Mutating a minibinder against V-type proton ATPase subunit E

The target was V-type proton ATPase subunit E from a Trueperaceae bacterium.

Target sequence: MANLSALLEKEASAEIEAILSEAQKRASEIVSKAKEEAATIASQRARAAANQAEALMVRAKSAAQLESSSLRLKAQHGAVESVMEAAKAKIAALKGKNYEEVLGKLLKEAADSVNGKVKEVIVNPKDQKLADKLVADAGLKAKVSTNDSVESGVRLKAEGSNVTIENSLSGRLAALQDELASEVSSVLFGKEA

Starting binder sequence: MEAIAQAILFFLAGRDLDPSEDVDPQDAAGEFIDDPETARRAFRRFIDFLRRRRRRLRRRRRS

Predicted structure:
Amino acid sequence: MANLSALLEKEASAEIEAILSEAQKRASEIVSKAKEEAATIASQRARAAANQAEALMVRAKSAAQLESSSLRLKAQHGAVESVMEAAKAKIAALKGKNYEEVLGKLLKEAADSVNGKVKEVIVNPKDQKLADKLVADAGLKAKVSTNDSVESGVRLKAEGSNVTIENSLSGRLAALQDELASEVSSVLFGKEA
Amino acid sequence: MEAIAQAILFFLAGRDLDPSEDVDPQDAAGEFIDDPETARRAFRRFIDFLRRRRRRLRRRRRS
Repeated sequence: MANLSALLEKEASAEIEAILSEAQKRASEIVSKAKEEAATIASQRARAAANQAEALMVRAKSAAQLESSSLRLKAQHGAVESVMEAAKAKIAALKGKNYEEVLGKLLKEAADSVNGKVKEVIVNPKDQKLADKLVADAGLKAKVSTNDSVESGVRLKAEGSNVTIENSLSGRLAALQDELASEVSSVLFGKEA
Repeated sequence: MEAIAQAILFFLAGRDLDPSEDVDPQDAAGEFIDDPETARRAFRRFIDFLRRRRRRLRRRRRS
């Protein structure tokens, strides 16, 4: 009979302990799952940050390489332009006997292209006296006139037609400028890029 | 640079081109090419280009 009260207390105590044990087990599982989820999020964020940093580095390197190439191309174009400007300056600086020989040659070539049938020779005002002499020396029966638009050469009007022949150093340079600039670039900077 | 510009002037004026007598390799391309032999070869190639272009130019003026 004394054992009945003790048996009931033993069953109640076991039931309470089972409830508490189950509650603690569930709490432990909740904490463990939360720790696992937190570790996964931290790992994902670390990976995303590393990928973003790498992408930024790649973009920065690519931008720097493009800027470097652009600066190099601009410098190469500047050097080619300097050579072409130096050629123009040498044309403008021609004086004396060298210029007289060149102008005479330009006149003769233009006159020969129309078989000596020249009505008018148009030159720069600075060249009028020289042109008068060159026309006379060539035996041409042509009027000599001036126009500021003619530089470093002659403009001829053919006899008996509306044909006009331009033959000047500045005109030749302008006509060949792109081809000459391209070859200057190739010579100076080449195929090696 | 001066040598290349001078060669262009001679080409436009129809004068003979002779790179061996008139060219210091450093003057031809020395600003851009440190090696004198490389600079000389580069200038010679430019002169050869001008000589080829001059022959084509004469044919065009005929037509």

All structures and binding outcomes here were predicted by computer, and none was measured.

The first mutant changed binder phenylalanine 46 to valine and phenylalanine 49 to tyrosine, and was predicted to reduce affinity greatly. Both rings belonged to helix 3, where Phe46 had rested on target Glu183, Val184 and Val187, and Phe49 on target Glu179 and Glu183. The mutant could not be placed reliably. Valine may have covered too little surface, but its effect could not be separated from that of the new hydroxyl.

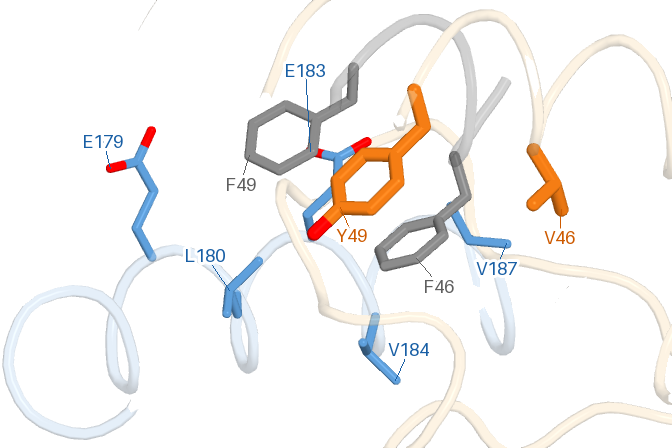
Phenylalanine 46 to valine and phenylalanine 49 to tyrosine, overlaid on the earlier pose, with old side chains gray, new ones orange, and target Glu179, Glu183, Val184 and Val187 blue. Dashes in these pictures mark polar contacts in a single prediction; some don't hold up in repeat predictions, and the text doesn't count them.

With leucine 12 to histidine and isoleucine 33 to methionine, predicted binding suffered badly. Leu12, in binder helix 1, had packed against target Arg172 and Leu173, with a backbone hydrogen bond to Arg172, while the binder loop residue Ile33 only grazed target Val187 and Leu188. No dependable pose emerged. A polar ring in place of leucine was the likelier cause, though neither mutation was tested alone.

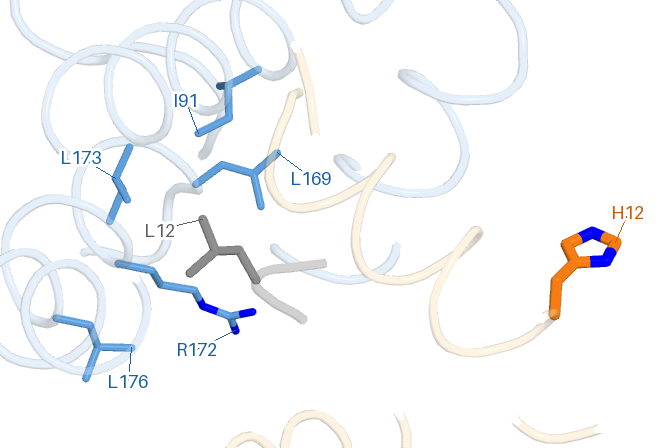
Leucine 12 to histidine, overlaid on the earlier pose near target Ile91, Arg172 and Leu173.

For isoleucine 4 to methionine, the computed binding verdict was favorable. In binder helix 1, Ile4 had touched target Val83 and Leu188, whereas Met4 lay against Val184, Val187 and Leu188. Its longer, unbranched side chain probably reached this hydrophobic patch more easily. This mutant became the working design.

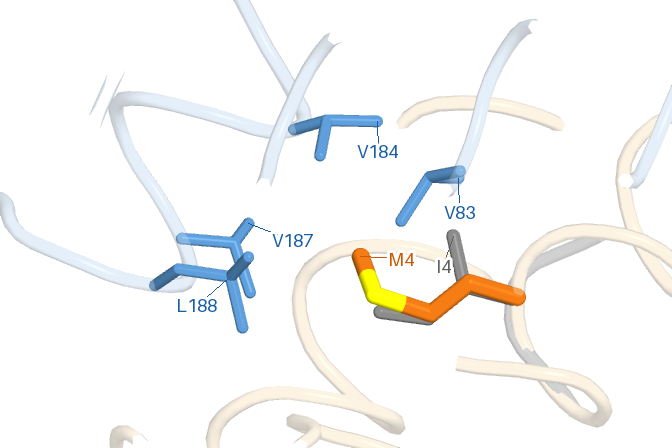
Isoleucine 4 to methionine beside target Val83, Val184, Val187 and Leu188.

Judged against the working design, phenylalanine 32 to valine left the modelled hold about as firm as before. The ring, on a binder loop, had contacted target Ala79 and Phe189, and valine kept only Phe189. A smaller hydrophobic group apparently sufficed, but it offered no gain, and Phe32 stayed.

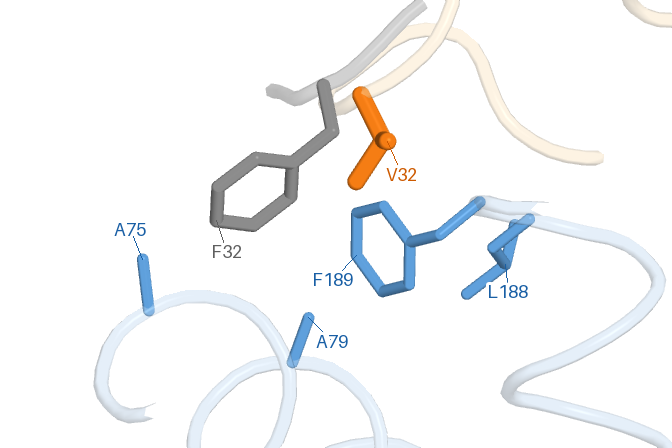
Phenylalanine 32 to valine beside target Ala79, Leu188 and Phe189.

Next came phenylalanine 46 to asparagine with phenylalanine 49 to arginine, which sharply worsened predicted binding. Arginine might have seemed a natural partner for target Glu179 and Glu183, but no trustworthy pose was found. The original rings probably served to cover the target's valines and the carbon stems of its glutamates, a job poorly suited to polar replacements.

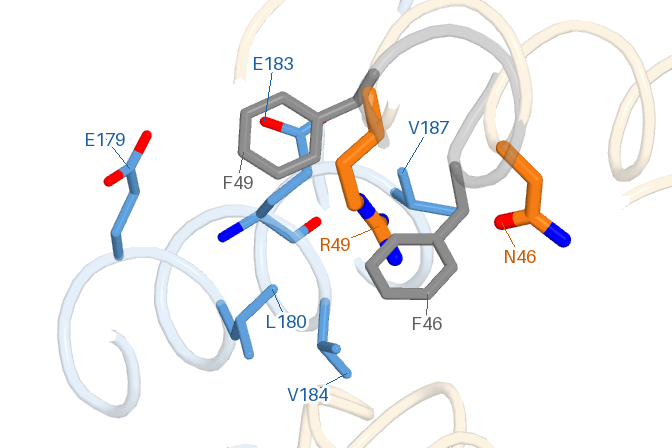
Phenylalanine 46 to asparagine and phenylalanine 49 to arginine, overlaid on the earlier pose near target Glu179, Glu183 and Val187.

Glycine 14 to proline with isoleucine 33 to threonine was computed to be a strongly affinity-reducing change. These binder loop residues had made only glancing contact, Gly14 with target Lys105 and Ile33 with target Val187 and Leu188, and the mutant had no reliable placement. Such light contacts did not explain the loss. Proline may have forbidden a backbone turn that glycine allowed, or threonine may have weakened hydrophobic packing.

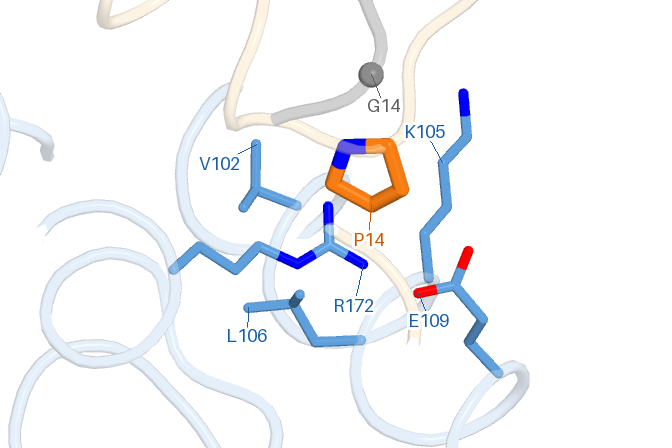
Glycine 14 to proline beside target Val102, Lys105 and Glu109.

On changing alanine 5 to tyrosine, modelled binding suffered severely. The methyl group of Ala5, in binder helix 1, had nestled against target Ala86, Ala87 and Lys90, and the mutant's position on the target was uncertain. The two helices probably approached too closely here to accommodate a large ring comfortably.

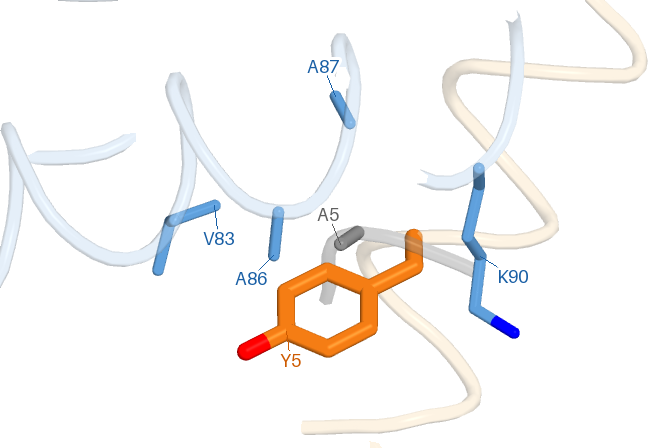
Alanine 5 to tyrosine beside target Ala86, Ala87 and Lys90.

For leucine 12 to glutamate with arginine 61 to lysine, the predicted binding verdict was highly unfavorable. Binder Leu12 had lain against target Arg172 and Leu173, while Arg61, in helix 3, had formed a salt bridge with target Glu109 and sat near the like charge of Arg172. The new contacts could not be established. Since lysine preserved the positive charge, suspicion fell mainly on burying a carboxylate where leucine had been.

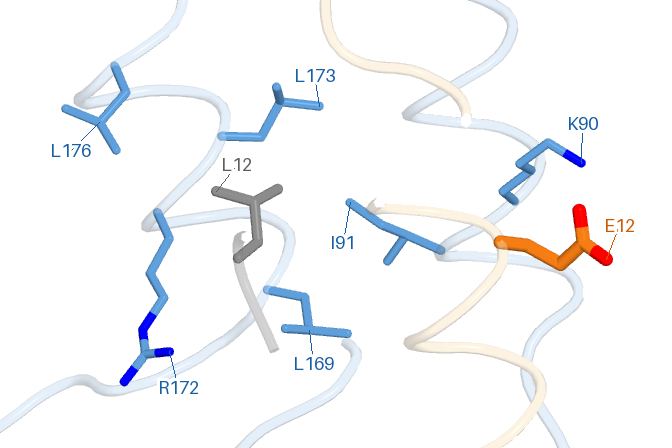
Leucine 12 to glutamate, overlaid on the earlier pose near target Leu169, Arg172 and Leu173.

Compared with the working design, glutamate 2 to serine with arginine 54 to glutamine gave a firmer predicted hold. In binder helix 1, Glu2 had made a salt bridge with target Lys90, which Ser2 merely brushed. Position 54, in helix 3, had no persistent target contact before or after, although binder Arg45 gained packing against target Val187. These contacts did not reveal which mutation helped, and both were carried forward.

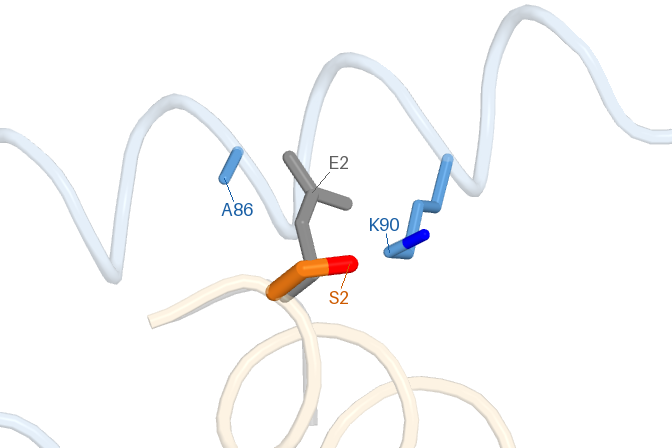
Glutamate 2 to serine beside target Ala86 and Lys90.

Then came serine 2 to aspartate with serine 20 to aspartate, which left computed binding essentially alone. Binder Asp2 restored the salt bridge to target Lys90, and loop position 20 still made no lasting contact. An exposed ion pair often barely repays the cost of displacing water, which could explain why this one seemed dispensable. The working design kept both serines.

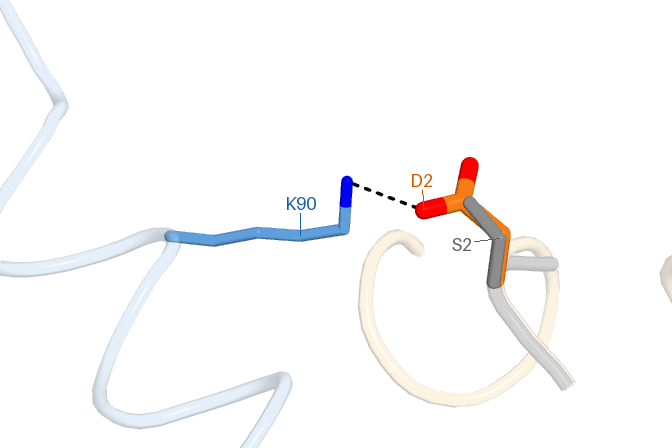
Serine 2 to aspartate beside target Lys90.

Leucine 12 to asparagine was predicted to lower affinity greatly. With no convincing pose, there was no telling whether the contacts with target Arg172 and Leu173 survived. This mutation stood alone, so it implicated binder position 12 directly. Asparagine is close to leucine in size but polar, suggesting a need for hydrophobic packing that also fitted the histidine and glutamate mutants.

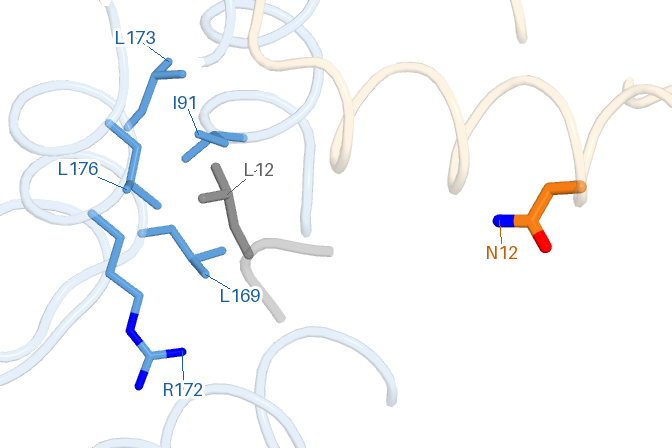
Leucine 12 to asparagine, overlaid on the earlier pose near target Ile91, Arg172 and Leu173.

With alanine 5 to tyrosine and alanine 29 to valine, expected binding suffered heavily. Binder Tyr5 contacted target Ala86, Ala87 and Lys90, as alanine had, and Val29 in helix 2 turned a light touch on target Leu188 into packing, joined there by binder Phe32. However, binder Gln6 lost its hydrogen bond and packing with target Lys90, and binder Ile33 lost its packing against Leu188. Tyrosine probably disturbed the seating of helix 1, and valine did not rescue it.

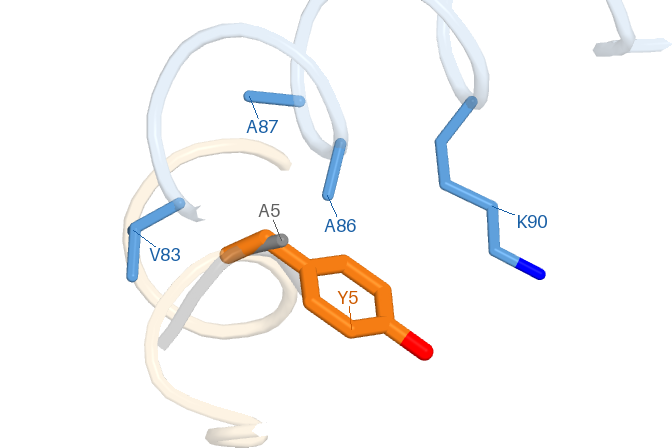
Alanine 5 to tyrosine beside target Val83, Ala86, Ala87 and Lys90.

For methionine 4 to valine with alanine 28 to tyrosine, the modelled binding verdict was unfavorable. Binder Met4 had covered target Val187 and Leu188, whereas Val4 settled on Val83. Tyr28, in binder helix 2, reached Val187 and Leu188 where alanine had only skimmed Leu188, but binder Arg45 lost its packing on Val187. The added ring apparently could not stand in for methionine, or brought a cost of its own.

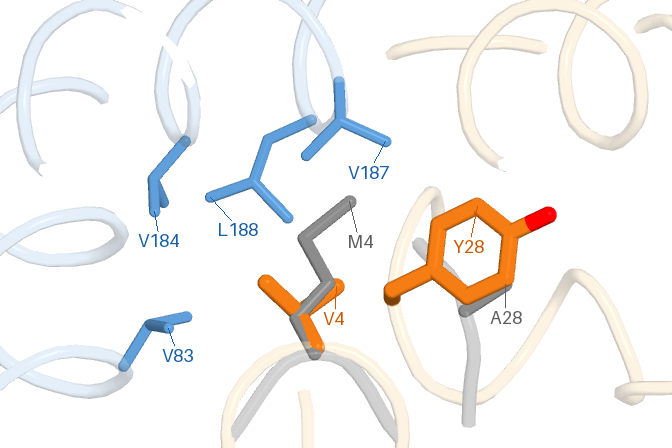
Methionine 4 to valine and alanine 28 to tyrosine beside target Val83, Val187 and Leu188.

Set against the working design, arginine 53 to leucine with leucine 57 to glutamate had a firmer computed hold. In binder helix 3, Arg53 had packed and formed a salt bridge with target Glu179, while Leu53 lightly touched Leu176, Glu179 and Leu180. Binder Glu57 leaned on target Leu176, where Leu57 had made no stable contact. Binder Arg56 took over the bridge to Glu179, and Arg61 lost its bridge to target Glu109. The helix may have settled more comfortably, but neither mutation could be credited alone. Both entered the working design.

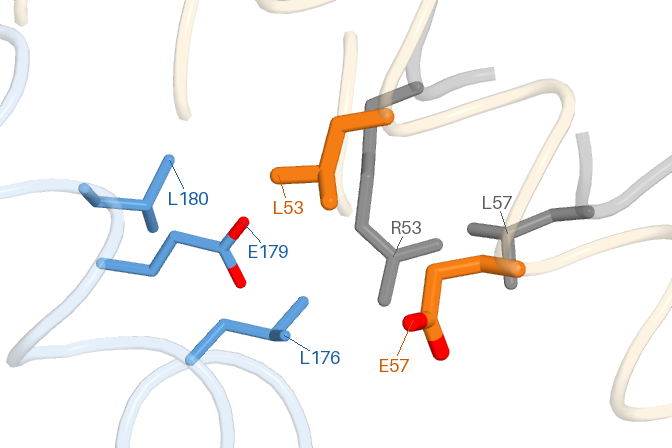
Arginine 53 to leucine and leucine 57 to glutamate beside target Leu176, Glu179 and Leu180.

Phenylalanine 11 to isoleucine with phenylalanine 32 to lysine brought a large reduction in predicted affinity. In binder helix 1, Ile11 lost the ring's contact with target Leu176. In the loop, Lys32 gave up target Ala79 and Phe189 for a faint touch on Leu188. Binder Met1 and Ala42 also lost packing, despite gains at Met4, Ile8 and Leu53. Because valine had been tolerated at position 32, the likely causes were lysine's charge, isoleucine's shorter reach, or both.

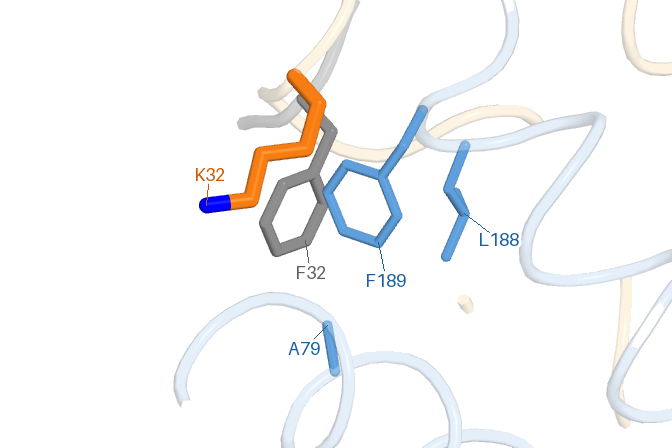
Phenylalanine 32 to lysine beside target Ala79, Leu188 and Phe189.

On changing methionine 4 to phenylalanine and alanine 28 to histidine, predicted binding suffered. Binder Phe4 kept target Val187 and Leu188 and added Val83, but His28 lost alanine's slight contact with Leu188, and binder Leu9 no longer packed against target Lys90. The rigid ring may have displaced helix 1, although histidine could also have contributed.

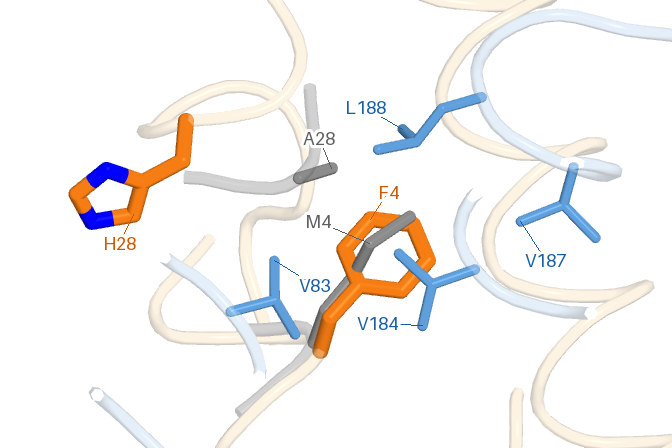
Methionine 4 to phenylalanine and alanine 28 to histidine beside target Val83, Val187 and Leu188.

The best design overall carried isoleucine 4 to methionine, glutamate 2 to serine, arginine 54 to glutamine, arginine 53 to leucine and leucine 57 to glutamate. It was predicted to bind far better than the starting binder, with a confidently modelled interface.

Final binder sequence: MSAMAQAILFFLAGRDLDPSEDVDPQDAAGEFIDDPETARRAFRRFIDFLRRLQRRERRRRRS

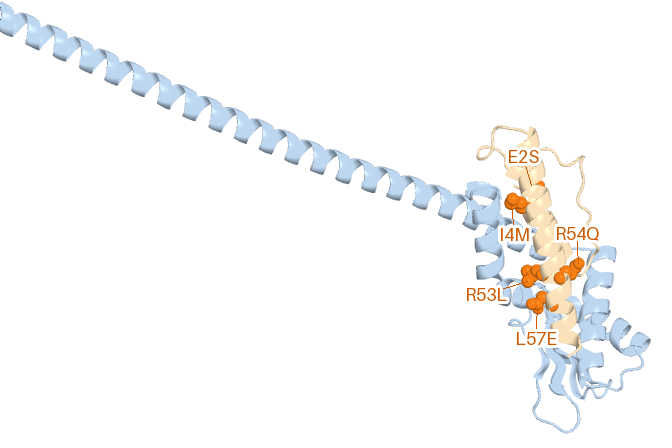
The whole final complex, with the target pale blue, the binder pale orange, and side chains that differ from the start as orange spheres.

The predictions favored a largely hydrophobic interface carried by binder helices 1 and 3. In helix 1, they favored flexible methionine at position 4 against target Val187 and Leu188, small alanine at 5 against Ala86, Ala87 and Lys90, and leucine at 12 against Arg172 and Leu173. Paired mutations also supported keeping binder Phe11 on target Leu176, and binder Phe46 and Phe49 along the target helix from Glu179 to Val187. Binder Leu53 and Glu57 were favored together, with Arg56 supplying the salt bridge to target Glu179. Binder position 32 accepted either phenylalanine or valine against target Phe189, and position 2 appeared to need no salt bridge. On the binder, the predictions argued against bulk at 5 and polar residues at 12, and, less certainly, against replacing Met4 or the helix 3 rings, proline at 14, and charge at 32.